# Shaping a minibinder for the Eggless MBD domain

The target is the MBD domain of Eggless, a histone-lysine N-methyltransferase from Drosophila melanogaster. The site spans helix, strand and loop residues, mixing hydrophobic surface with polar and charged groups.

Target sequence: LDSYSPLAKPLLSGWERLVMRQKTKKSVVYKGPCGKSLRSLAEVHRYLRATENVLNVDNFDFTPDLK

Starting minibinder, 89 residues: MSKKDRRAIRRAFRIVKASDKEARKIRKIIASMSPKQLKNLARGIRIALRHLGEIRKMSKKERLRQLLNILASTDPSRKQRRAIRALLN

A model of the two together, with the target as the first chain:
Amino acid sequence: LDSYSPLAKPLLSGWERLVMRQKTKKSVVYKGPCGKSLRSLAEVHRYLRATENVLNVDNFDFTPDLK
Amino acid sequence: MSKKDRRAIRRAFRIVKASDKEARKIRKIIASMSPKQLKNLARGIRIALRHLGEIRKMSKKERLRQLLNILASTDPSRKQRRAIRALLN
């Protein structure tokens, strides 16, 4: 999916990318169709491995800054 | 399954336009899903359809892969996961 941003594949696969604001800090959460919330690449890695999911950790981007 | 959920799933099949053989295999996976899995599938499809403009730029092969990724994200059983992976290959 080289012609698409790394953010596209999870969103097109039914995941929501939420940017949460807390005072001066922003953080990213991915919420899956199953209700699972993933808050870091470590959590993504564990989830994908435990579920043998076809998505890749590289599809997830936890930086809140614009690209 | 609710009417809203059934409509979402039907719409996904119309957009993906999988071959008859692929569609039968996908429907078999869906038929094996629990009510919770079906609700999650329909939710995932509706979320993905928020990006219809991006989906319309995809090839049929890419659209099929995205649908299979949604199926994979419904907490599928080991048997369901094997069936999904077989369609990806």
């Amino acid at each position: 999916l080289d012609s698409y941003s790394p953010l596209a594949k999870p969103l097109l696969s039914g995941w929501e990318r939420l940017v949460m604001r807390q005072k001066t800090k922003k953080s990213v959460v991915y919420k899956g169709p199953c209700g699972k919330s993933l808050r870091s690449l470590a959590e993504v890695h564990r989830y994908l491995r435990a579920t043998e999911n076809v998505l890749n950790v590289d599809n997830f981007d936890f930086t809140p800054d614009l690209k | 399954m609710s009417k809203k959920d059934r409509r979402a799933i039907r719409r996904a099949f119309r957009i993906v336009k999988a071959s008859d053989k692929e569609a039968r295999k996908i429907r078999k996976i869906i038929a094996s899903m629990s009510p919770k899995q079906l609700k999650n599938l329909a939710r995932g499809i509706r979320i993905a359809l928020r990006h219809l403009g991006e989906i319309r730029k995809m090839s049929k092969k890419e659209r099929l892969r995205q649908l299979l990724n949604i199926l994979a994200s419904t907490d599928p059983s080991r048997k369901q996961r094997r069936a999904i992976r077989a369609l990806l290959n």

The binder faces the site mainly with helices 3 and 4, meeting target residues Leu11 to Glu16, Pro33 and Cys34, while helix 5 reaches target Thr51, Glu52 and Val54. All structures and binding effects here are computed predictions, not measurements.

## 1. R43D

What happens when Arg43, on binder helix 3, becomes aspartate?

Result: The mutation is predicted to weaken binding. Arg43 forms a salt bridge with target Glu16, whereas Asp43 finds no lasting partner. A short, negative side chain probably suits this acidic neighbor poorly. The starting design remains the running best.

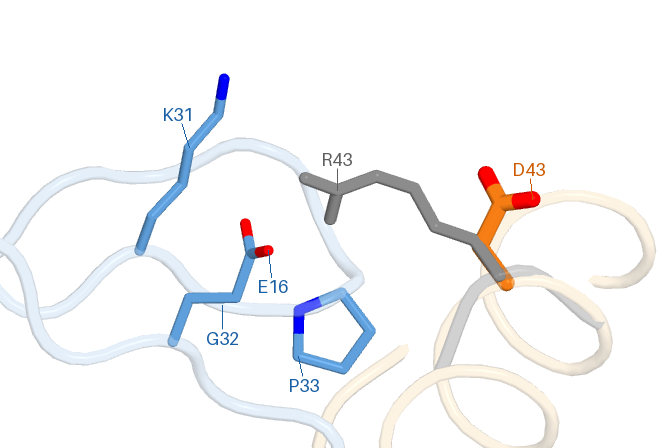
R43D near target Glu16, Lys31, Gly32 and Pro33, with the old side chain gray, the new one orange and target residues blue. Throughout, dashed lines are the polar contacts of just the one model drawn; the text goes by what most predictions agree on, which may be fewer bonds.

## 2. R43L + I70Q + S73W + R81N

How does the binder respond to changes across helices 3, 4 and 5?

Result: This is a large predicted loss, and the variant is dropped. Originally, Arg43 pairs with target Glu16, Ile70 rests on target Ser13, Ser73 hydrogen-bonds to target Trp15 and Arg81 meets target Thr51. The variant cannot be placed reliably. Tryptophan may crowd the serine's spot, but no single mutation can be blamed.

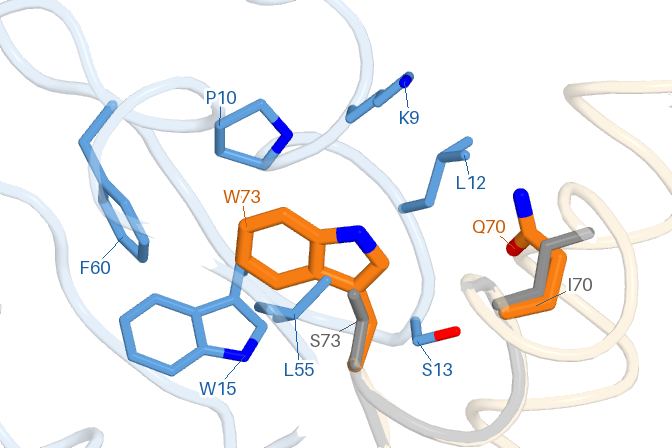
S73W and I70Q, with the old binder overlaid on the new pose, near target residues including Leu12, Ser13 and Trp15.

## 3. N40I + R50K + N69W + A72N

What about altering helices 3 and 4 together?

Result: The variant comes out behind in the prediction and is set aside. Ile40 and Lys50 preserve the earlier contacts, and position 72 stays peripheral. Trp69 lies against target Asn53 and Val54 but lacks Asn69's hydrogen bond to target Ser13. Binder Ser73 also loses its bond to target Trp15, and binder His51 and Met58 leave target Leu12, suggesting a wider disturbance.

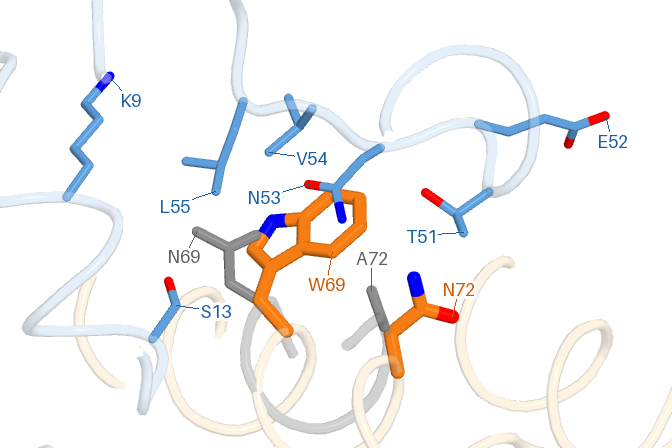
N69W and A72N, with target residues including Ser13, Asn53 and Val54.

## 4. I70L

Does it matter where the side chain branches at this helix 4 position?

Result: Predicted binding is essentially unchanged, so Ile70 stays. Both isomers sit against target Ser13. Nearby, binder Ser73 gains a hydrogen bond to target Asn53 while binder Asn69 loses its bond to target Ser13, possibly an even trade.

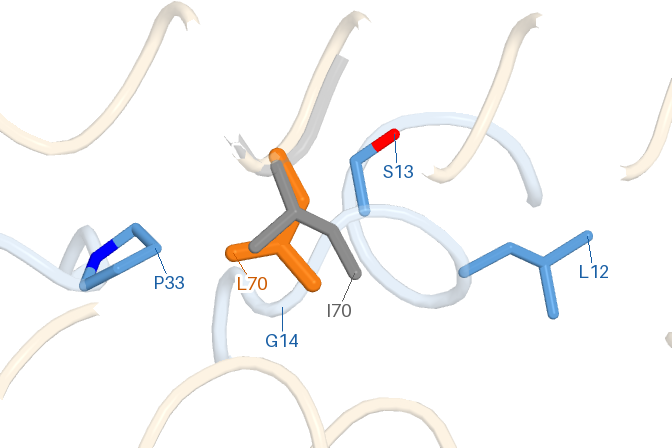
I70L beside target Leu12, Ser13, Gly14 and Pro33.

## 5. T74I

What does isoleucine do in place of threonine in the loop after helix 4?

Result: It is expected to help, and T74I joins the running best. Thr74 only grazes target Cys34, while Ile74 packs against target Pro33. Exchanging a hydroxyl for more hydrocarbon plausibly gives the nonpolar proline ring a better partner.

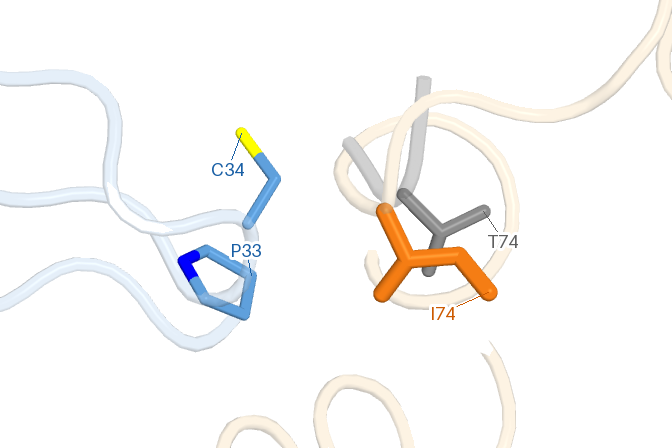
T74I beside target Pro33 and Cys34.

## 6. H51I + N69H + S73F + D75I

How do these mostly hydrophobic replacements in helix 3, helix 4 and the following loop fare?

Result: The predicted effect is strongly negative, and none is kept. Beforehand, His51 covers target Leu11 and Leu12, Asn69 and Ser73 hydrogen-bond to target Ser13 and Trp15 respectively, and Asp75 skims target Cys34. No dependable bound arrangement emerges afterward. Phenylalanine cannot replace serine's hydroxyl, which may contribute, but its role is not isolated.

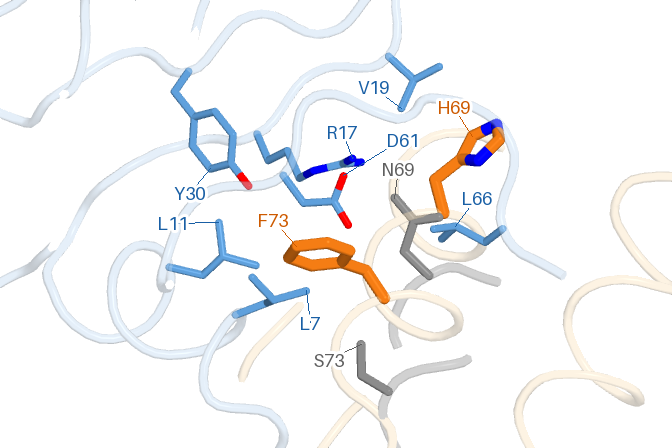
S73F and N69H, with the old binder overlaid on the new pose, near target residues including Leu11, Arg17 and Tyr30.

## 7. N40H

What if Asn40 on helix 3 becomes histidine?

Result: The prediction is about level, and the mutation is not adopted. Either side chain lies against target Pro33 and Cys34. Shifts elsewhere may cancel out: binder Glu54 gains a hydrogen bond to target Ser3, for example, while binder Arg85 loses its salt bridge to target Glu52.

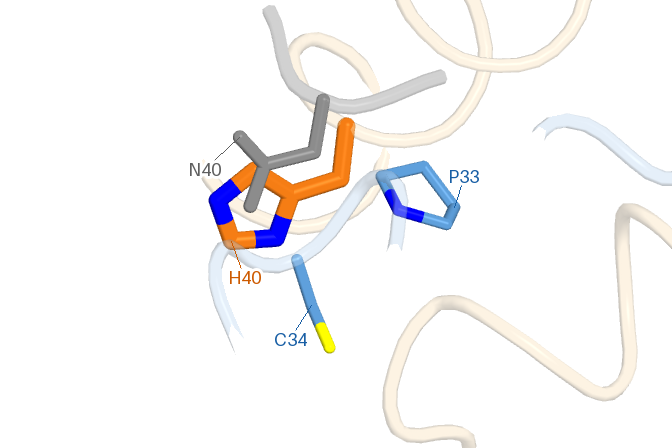
N40H beside target Pro33 and Cys34.

## 8. A48Y + E62I + I70N + S73H

What comes of a tyrosine on helix 3 combined with three changes on helix 4?

Result: The combination is expected to hurt badly and is discarded. In the running best, Ala48 touches target Leu12, Glu62 hydrogen-bonds to target Tyr4, Ile70 meets target Ser13, and Ser73 nestles against target Trp15 and Pro33. The new pose is too uncertain to interpret, though rings replacing small side chains could obstruct a close approach.

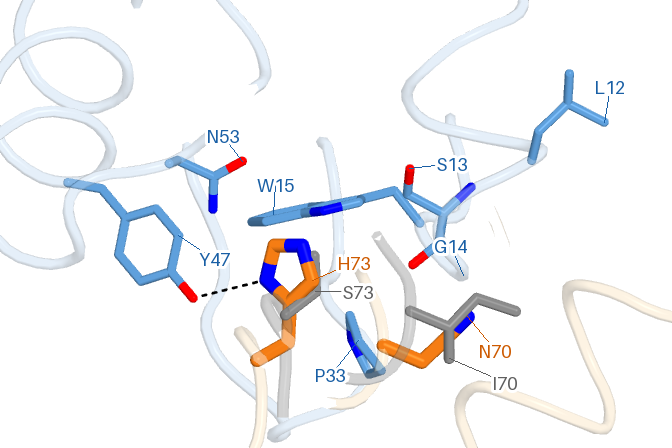
S73H and I70N, with target residues including Ser13, Trp15 and Pro33.

## 9. G44M

What happens when Gly44 on helix 3 acquires a methionine side chain?

Result: This mutation alone is predicted to weaken binding sharply, so glycine stays. Gly44 lightly brushes target Gly14 and Pro33, and with methionine the binder has no convincing placement. The likely reason is that the helix passes too close to the target to admit a long side chain.

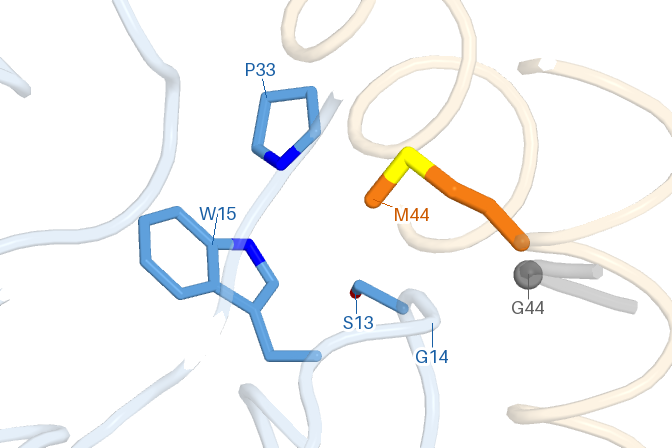
G44M near target Ser13, Gly14, Trp15 and Pro33.

## 10. L41F + L52P + Q66L + S77N

How does a set that includes proline in helix 3 and leucine in helix 4 compare?

Result: There is no clear predicted change, and the running best stands. Positions 41, 52 and 77 make no persistent target contact before or after. Gln66 touches target Leu12 and hydrogen-bonds to target Ser13, whereas Leu66 hardly reaches the former. New contacts, such as binder Glu54 against target Leu12, may compensate.

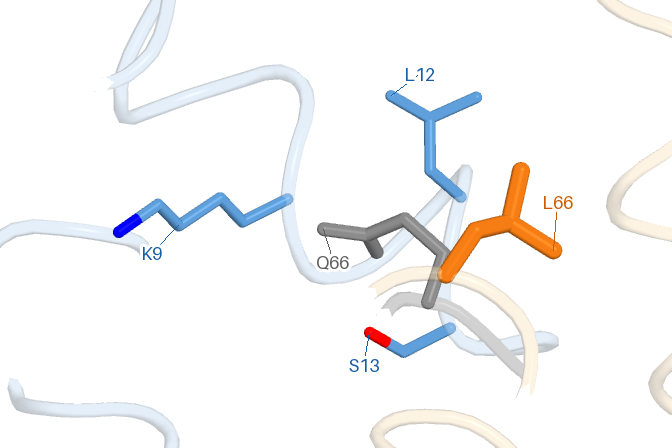
Q66L near target Lys9, Leu12 and Ser13.

## 11. I47N

What is the effect of turning hydrophobic Ile47 on helix 3 into polar asparagine?

Result: The variant comes out ahead in the prediction and becomes the running best. Asn47 retains isoleucine's packing against target Gly14 and Glu16 and adds a hydrogen bond to that glycine's backbone. Glycine leaves its backbone accessible, so a short amide probably suits this spot.

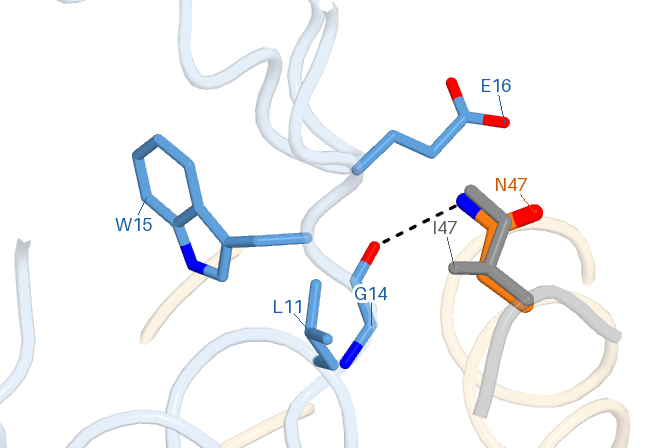
I47N near target Leu11, Gly14, Trp15 and Glu16.

## 12. N40H

Does histidine at binder position 40 behave differently with Asn47 present?

Result: The predicted effect is again neutral, and Asn40 remains. Histidine keeps the same partners, target Pro33 and Cys34. Binder Arg43 gains contact with target Pro33, and binder Glu54 with target Tyr4, without evident benefit.

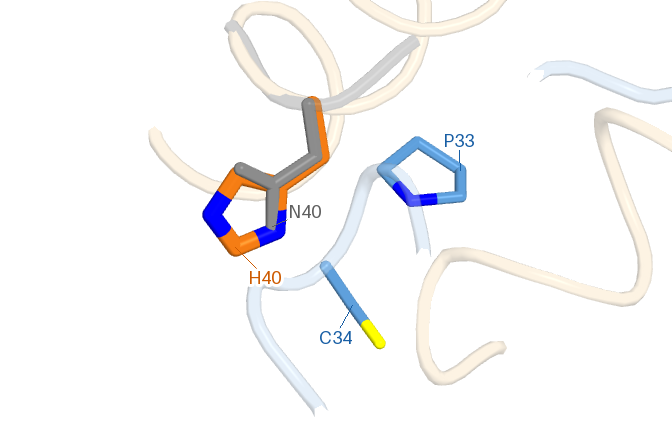
N40H with target Pro33 and Cys34.

## 13. R65K

What if lysine replaces Arg65 on helix 4, keeping the positive charge?

Result: Predicted binding holds steady, and the swap is not retained. Arg65 has no stable target contact, while Lys65 sits near the similarly charged target Lys9. Binder His51 loses contact with target Leu12, and binder Leu88 with target Val54, apparently at little cost.

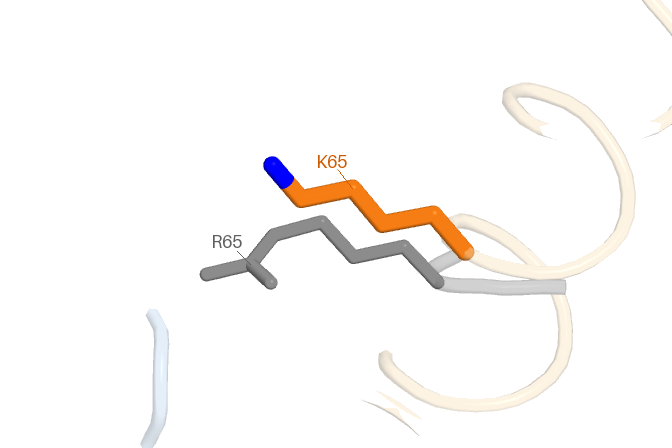
R65K, with no target residue near enough to draw.

## 14. A31G + N40H + G53K + L64R

How does His40 fare alongside changes in helices 2, 3 and 4?

Result: A slight predicted gain carries all four mutations into the running best. His40 meets target Pro33 and Cys34 as asparagine does, and the other three positions have no consistent target partner in either form. Binder Leu88 loses contact with target Val54. These contacts do not explain the gain, and no individual mutation can claim it.

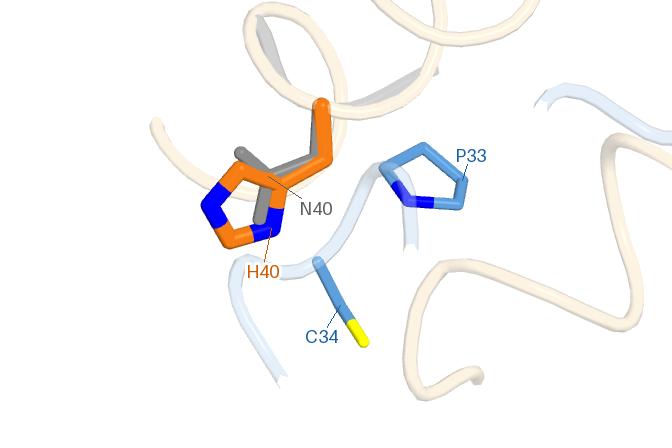
N40H next to target Pro33 and Cys34.

## The resulting design

The overall best combines A31G + N40H + I47N + G53K + L64R + T74I. It comes out far ahead of the start in the prediction, with moderate confidence in its modelled interface.

Final sequence: MSKKDRRAIRRAFRIVKASDKEARKIRKIIGSMSPKQLKHLARGIRNALRHLKEIRKMSKKERRRQLLNILASIDPSRKQRRAIRALLN

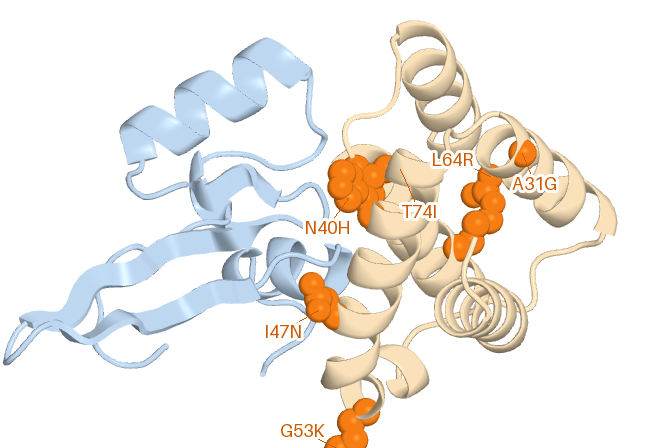
The final complex, with the target pale blue, the binder pale orange and side chains that differ from the start as orange spheres.

## What this target wants

The predictions favor an interface carried by binder helices 3 and 4 and the adjoining loop. Target Glu16 is matched by positive side chains at binder positions 43 and 50, target Gly14 by a hydrogen-bonding amide at 47, and target Pro33 by hydrophobic isoleucine at 74. Binder Ala48, His51 and Met58 cover target Leu12, while small, polar Ser73 bonds to target Trp15. There is latitude at binder position 40, for asparagine or histidine, and at 70, for isoleucine or leucine.

The predictions argue against a negative charge at binder position 43 and a long side chain in place of Gly44. Bulky rings at 73 and polar amides at 70 also look risky: every variant carrying one shows a large predicted loss, although always alongside other mutations.